# Side-chain choices in a minibinder for a DUF3572 protein

The starting design is an 86-residue minibinder that lays two helices against a DUF3572 domain-containing protein from Hyphomicrobiales.

Target sequence: MNSSEETAIAILGWLANEPELLGRFLALTGTDPSSLRHAAADPGFLAGVVDFLMGHEPTLLAFCAATGTRPEDVVRAHAVLSGPDNPGDF

Starting design: PSPEEARALFEALKELLKALVVDLAEELREAQAEGSVSDTNRTVFRIFEAMFGGIEQAIGGSPDRRVQELLREFRRLRREFKKFLQ

This is the structural model for those sequences.
Amino acid sequence: MNSSEETAIAILGWLANEPELLGRFLALTGTDPSSLRHAAADPGFLAGVVDFLMGHEPTLLAFCAATGTRPEDVVRAHAVLSGPDNPGDF
Amino acid sequence: PSPEEARALFEALKELLKALVVDLAEELREAQAEGSVSDTNRTVFRIFEAMFGGIEQAIGGSPDRRVQELLREFRRLRREFKKFLQ
């Protein structure tokens, strides 16, 4: 598992402790019991988690402050996870 | 959040916790059948753990019997799955 995936997973864990934000993310991705396993296996899922965080700067900065993650590391994780091998957003 | 929003989020997190338990049980059955865990399924497991950790922080103090049962079951399944990660 690479550092970009670890960053995305850390975001997800932090979001899960923010119930309102987690709920919004899951609603946007259409995640339910029947799709969670499949969704989690898709590299696009982790890219989506990072994109969700980046879409709201105060939330991004709160995550970075809480975890010691630099904003540039989040941007890099998004770029790596959204590369040619993960074209699902097109 | 409003009391109404908080109730809705609590119920949504409880449903997600149930989904994590069901899905981790499926991952464990697959690992048991294969005798090993693929790199993809290691990532899936890490995602489930991260979501569980957040849900536990958010609602793990609830007296709801269903929540407490689901937390215990996830912890049991996690312990079993980790045997395949060595």
């Amino acid at each position: 598992m690479n550092s970009s995936e670890e960053t995305a997973i850390a975001i997800l864990g932090w979001l899960a402790n923010e119930p309102e934000l987690l709920g919004r993310f899951l609603a946007l991705t259409g995640t339910d019991p029947s799709s969670l396993r499949h969704a989690a296996a898709d590299p696009g899922f982790l890219a989506g988690v990072v994109d969700f965080l980046m879409g709201h700067e105060p939330t991004l900065l709160a995550f970075c402050a809480a975890t010691g993650t630099r904003p540039e590391d989040v941007v890099r994780a998004h770029a790596v996870l959204s590369g040619p091998d993960n074209p699902g957003d097109f | 959040p409003s009391p109404e929003e908080a109730r809705a989020l609590f119920e949504a997190l409880k449903e997600l916790l149930k989904a994590l338990v069901v899905d981790l049980a499926e991952e464990l059955r697959e690992a048991q059948a294969e005798g090993s865990v693929s790199d993809t399924n290691r990532t899936v497991f890490r995602i489930f753990e991260a979501m569980f950790g957040g849900i536990e922080q958010a609602i793990g103090g609830s007296p709801d019997r269903r929540v407490q049962e689901l937390l215990r079951e996830f912890r049991r399944l996690r312990r079993e799955f980790k045997k395949f990660l060595q």

Binder helix 1 runs from target Pro19 and Glu20 past Pro33 and Leu36, then surrounds target Arg37 with acidic side chains. On helix 2, binder Ile47 sits among target Leu12, Ala40, Phe45 and Leu46, flanked by binder Val44, Phe48 and Met51. All structures and mutational effects here come from computation, with nothing measured in the laboratory.

## Round 1: p.Gly54His

The mutation p.Gly54His, on helix 2, is disfavored by the calculation. Glycine only grazes target Gly13, Ala16 and Asn17, and the histidine variant cannot be placed reliably. There may be too little room for a ring. The starting design remains the current lead.

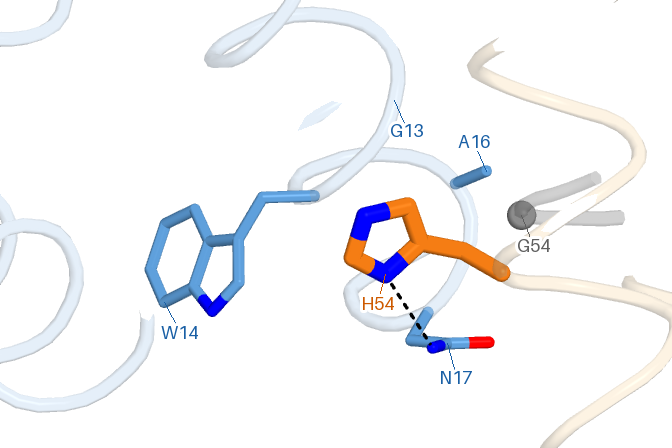
The p.Gly54His site, with the old residue in gray, the new in orange, and target Gly13, Trp14, Ala16 and Asn17 in blue. Only one of the repeated predictions is pictured each time, with dashes for its possible hydrogen bonds; the discussion ignores those that don't recur across predictions.

## Round 2: p.Leu9Asn

With p.Leu9Asn, on helix 1, the modelled interaction gets stronger. Leucine touches target Pro19 and Glu20, whereas asparagine keeps only Pro19. Withdrawing a hydrophobic group from beside a charged carboxylate may be the benefit. This variant becomes the current lead.

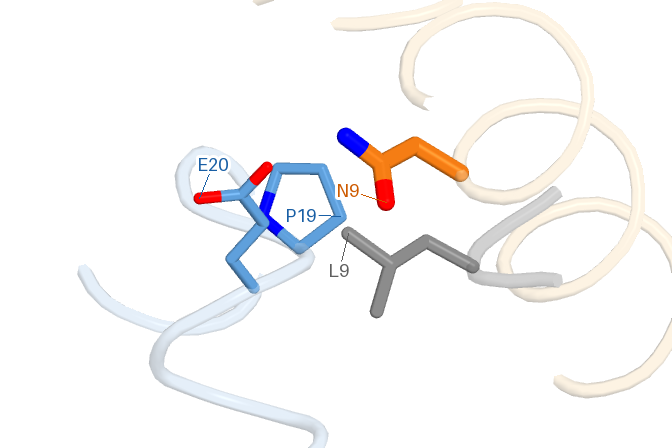
Binder p.Leu9Asn beside target Pro19 and Glu20.

## Round 3: p.Asn9Tyr

At the same position, p.Asn9Tyr is predicted to weaken binding. Both residues rest against target Pro19, so the contacts do not explain the difference. Taken with leucine, the result suggests a preference for a compact polar side chain. Asn9 stays.

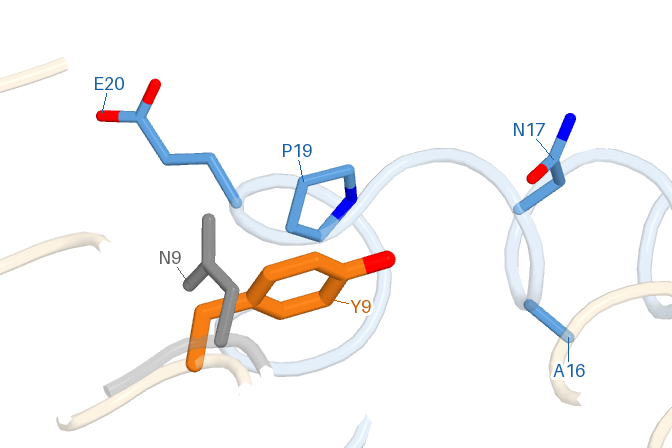
Binder p.Asn9Tyr with target Ala16, Asn17, Pro19 and Glu20.

## Round 4: p.Glu27Met

The calculation favors p.Glu27Met, on helix 1. Glutamate lies against target Arg37 and forms a salt bridge with it. Methionine keeps the packing, while binder Glu26 switches from packing against that arginine to a salt bridge. Plausibly, methionine suits the arginine's hydrocarbon stem while neighboring acids satisfy its charge. Met27 is carried forward.

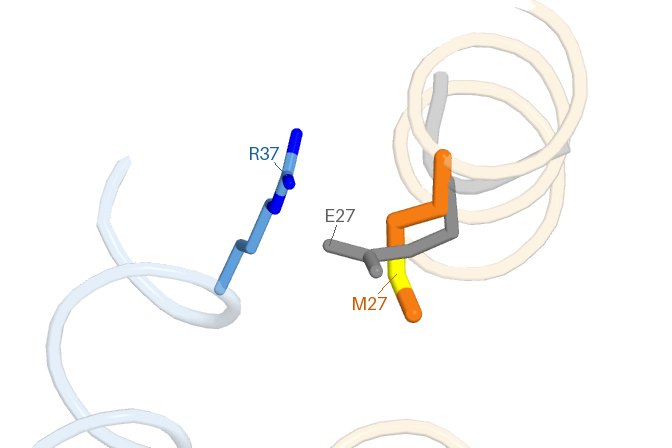
Binder p.Glu27Met next to target Arg37.

## Round 5: p.Gly54Met

The modelled interaction gets much weaker with p.Gly54Met. Where glycine made only glancing contact, methionine reaches target Leu15, Ala16 and Leu22. Helix 1 gains contacts too, but binder Asn9 and Leu13 lose target Pro19, and binder Ile47 loses target Leu12. As with histidine, bulk here probably disturbs the close fit of the helices. Gly54 is retained.

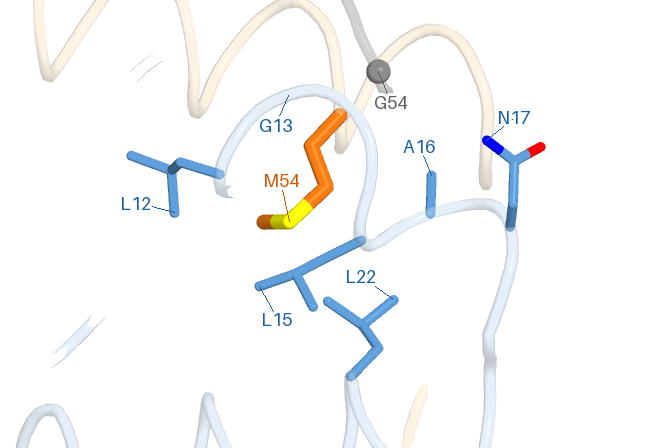
Binder p.Gly54Met among target Leu12, Gly13, Leu15, Ala16, Asn17 and Leu22.

## Round 6: p.Thr43Val

On helix 2, p.Thr43Val leaves predicted binding about the same. Threonine brushes target Leu46, and valine brushes both Leu46 and Met1. Exchanging a hydroxyl for a methyl seems to matter little at such a loose contact. The current lead keeps Thr43.

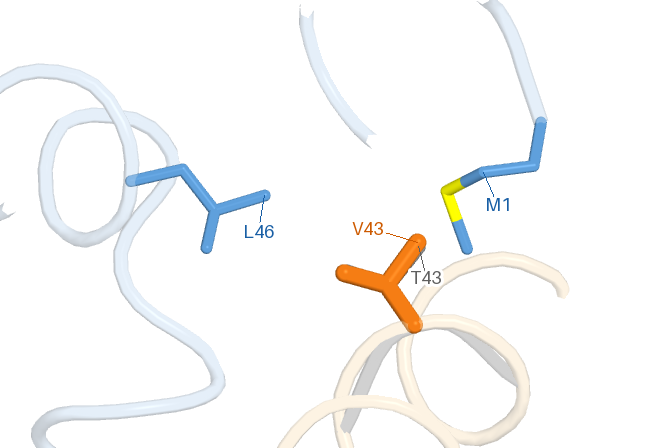
Binder p.Thr43Val with target Met1 and Leu46.

## Round 7: p.Asn41Ser

Also on helix 2, p.Asn41Ser is disfavored by the calculation. Asparagine just reaches target Arg37, while the shorter serine has no lasting partner on the target. Binder Arg46 gains contact with target Ile9. The light touch on Arg37 may be useful, though the contacts offer little evidence. Asn41 stays.

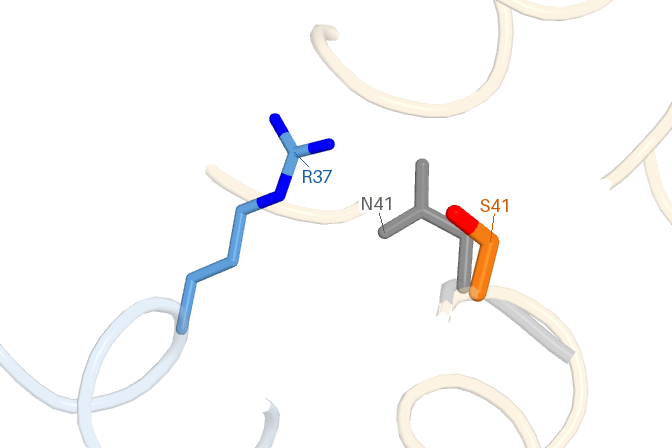
Binder p.Asn41Ser near target Arg37.

## Round 8: p.Met51Ile

The modelled interaction is essentially unchanged by p.Met51Ile, on helix 2. In the current lead, methionine meets target Leu12, Leu22 and Leu36; isoleucine gives up Leu22. Elsewhere, binder Leu16 gains target Pro33, and binder Asp23 loses its hydrogen bond to the backbone of target Arg37. These changes may offset one another, and Met51 is kept.

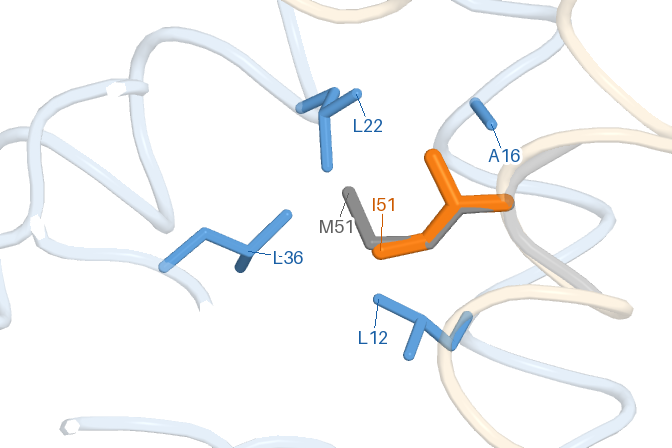
Binder p.Met51Ile among target Leu12, Ala16, Leu22 and Leu36.

## Round 9: p.Leu16Pro

Within helix 1, p.Leu16Pro is predicted to weaken binding. Either residue touches target Leu26, but the binder shifts. New contacts form while binder Leu13, Ala19 and Leu20 lose target Pro19, Pro33 and Leu36, respectively. Proline lacks the amide hydrogen needed for helical hydrogen bonding, so a distorted helix is a likely cause. Leu16 remains.

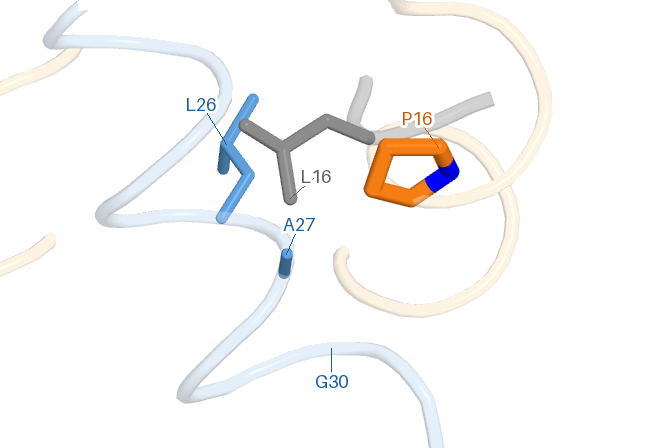
Binder p.Leu16Pro with target Leu26, Ala27 and Gly30, the old binder superimposed on the new pose.

## Round 10: p.Ala12Phe

One helical turn earlier, p.Ala12Phe is predicted to strengthen binding. Alanine makes no persistent contact, whereas phenylalanine spans target Pro19, Leu22 and Gly23. The ring probably covers nonpolar surface that a methyl cannot reach, with the glycine leaving it room. Binder Leu16 also gains target Pro33 and binder Ile47 gains target Ile9, although binder Met51 loses target Leu12. Phe12 joins the current lead.

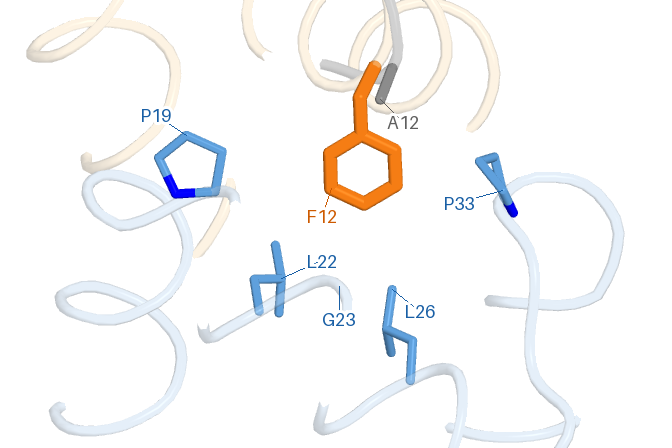
Binder p.Ala12Phe with target Pro19, Leu22, Gly23, Leu26 and Pro33.

## Round 11: p.Met51Leu

With p.Met51Leu, the modelled interaction gets weaker. Leucine keeps methionine's contacts with target Leu22 and Leu36 and adds Leu12. Binder Phe12 reaches target Leu26, and binder Gln57 and the Gly54 backbone form hydrogen bonds to target Asn17. Only the contact of binder Ile47 with target Ile9 is lost, so the contacts do not readily explain the outcome. Met51 stays.

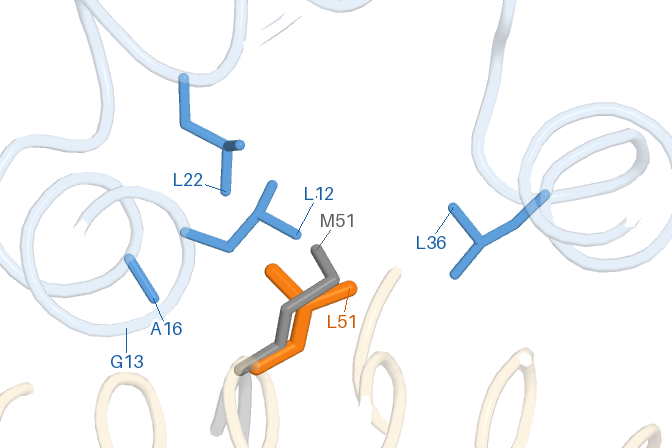
Binder p.Met51Leu among target Leu12, Gly13, Ala16, Leu22 and Leu36.

## Round 12: p.Gln57Tyr

The calculation disfavors p.Gln57Tyr, on helix 2. Both side chains lie against target Asn17, leaving no clear explanation in the contacts. A flexible amide may suit this polar partner better than a rigid ring does. Gln57 is retained.

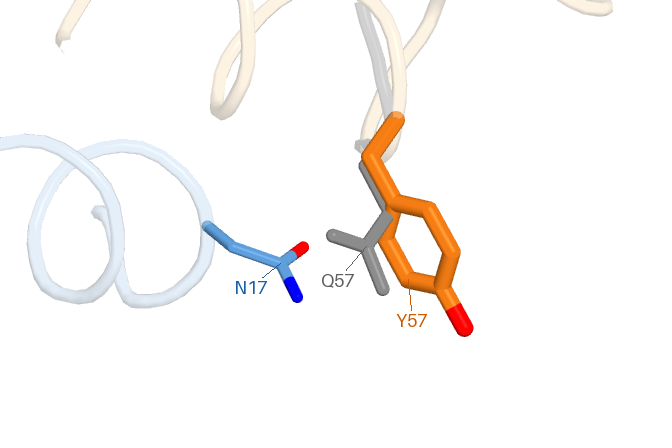
Binder p.Gln57Tyr beside target Asn17.

## Round 13: p.Ala50Gln

Binding is predicted to weaken with p.Ala50Gln, on helix 2. Target Ile9 is the partner before and after. One possible reason is that a small methyl group matches this hydrophobic neighbor better than a longer, polar side chain. The current lead keeps Ala50.

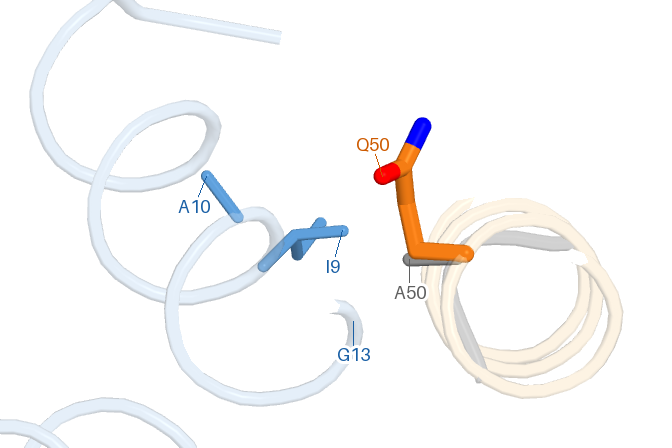
Binder p.Ala50Gln with target Ile9, Ala10 and Gly13.

## Round 14: p.Glu30Asp

On helix 1, p.Glu30Asp is neither favored nor disfavored by the calculation. Both acids form a salt bridge with target Arg37, suggesting that the pairing tolerates a shorter side chain. Glu30 remains.

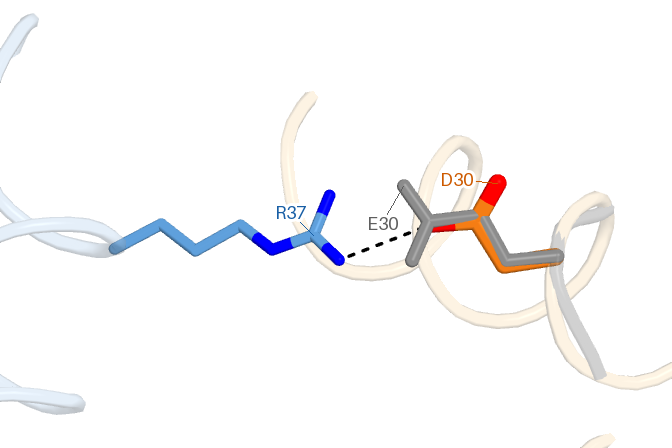
Binder p.Glu30Asp next to target Arg37.

## Round 15: p.Asp23Phe

The modelled interaction holds about steady with p.Asp23Phe, on helix 1. Aspartate rests against target Arg37, and phenylalanine extends that contact to Ser34 and Leu36, while binder Ile47 loses target Ile9. The wider coverage may be balanced by this loss, or by removing a negative charge near the arginine. Asp23 is kept.

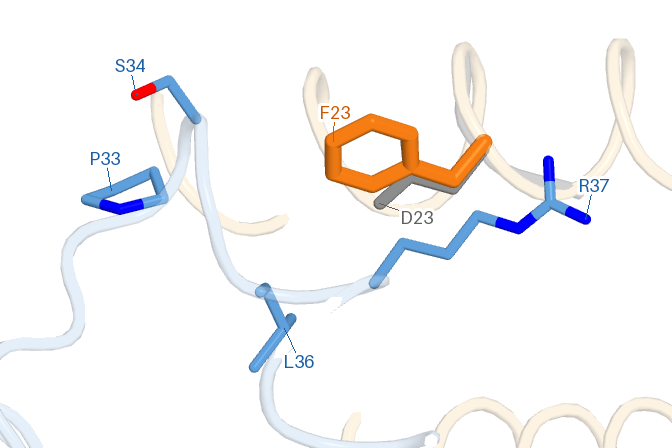
Binder p.Asp23Phe with target Pro33, Ser34, Leu36 and Arg37.

## Round 16: p.Lys18Glu

The charge reversal p.Lys18Glu, on helix 1, makes no appreciable difference to predicted binding. Neither residue consistently touches the target, which probably explains the tolerance. Lys18 stays.

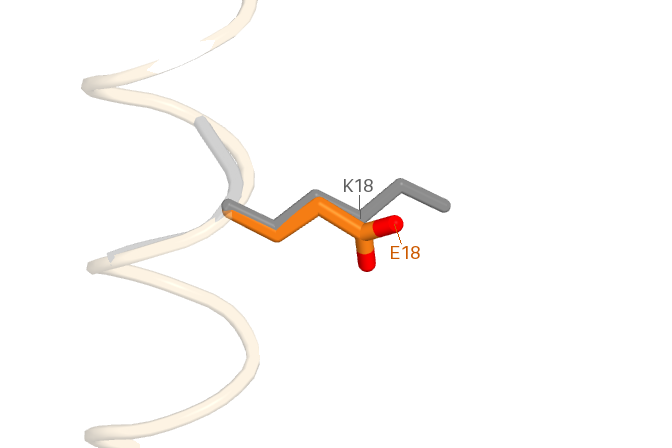
Binder p.Lys18Glu, with no target residue close enough to draw.

## The final design: p.Leu9Asn + p.Ala12Phe + p.Glu27Met

The best design in the series is the lead from round 10. The calculation strongly favors it over the start, and its interface is predicted with confidence.

Final sequence: PSPEEARANFEFLKELLKALVVDLAEMLREAQAEGSVSDTNRTVFRIFEAMFGGIEQAIGGSPDRRVQELLREFRRLRREFKKFLQ

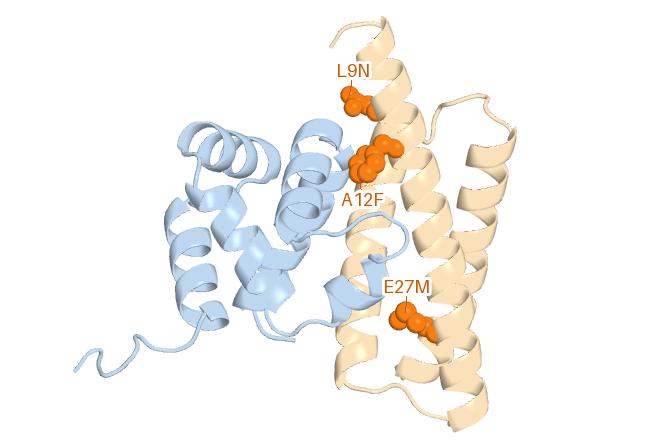
The final complex, with the target pale blue, the binder pale orange, and side chains that differ from the start as orange spheres.

## What this target wants from a binder

The predictions favor a hydrophobic center. Binder Ile47 sits among target Ile9, Leu12, Ala40, Phe45 and Leu46, while binder Leu20, Val44 and Phe48 cover adjoining surface; these positions are not varied, so their roles are inferred from contacts. At binder position 51, methionine or isoleucine is tolerated, whereas leucine, tried in a later lead, is disfavored.

Around target Pro19, the calculation prefers an aromatic ring at binder position 12 and a compact polar residue at 9. Around target Arg37, it prefers methionine at binder position 27, with acids at 26 and 30 supplying salt bridges. Binder positions 18, 23 and 43 accept the alternatives tried.

The predictions argue against bulk at binder position 54 above all, and also against proline at 16, tyrosine at 9 or 57, glutamine at 50 and serine at 41. Extra contacts alone do not ensure stronger predicted binding: a larger side chain appears to help where the target has both room and matching chemistry.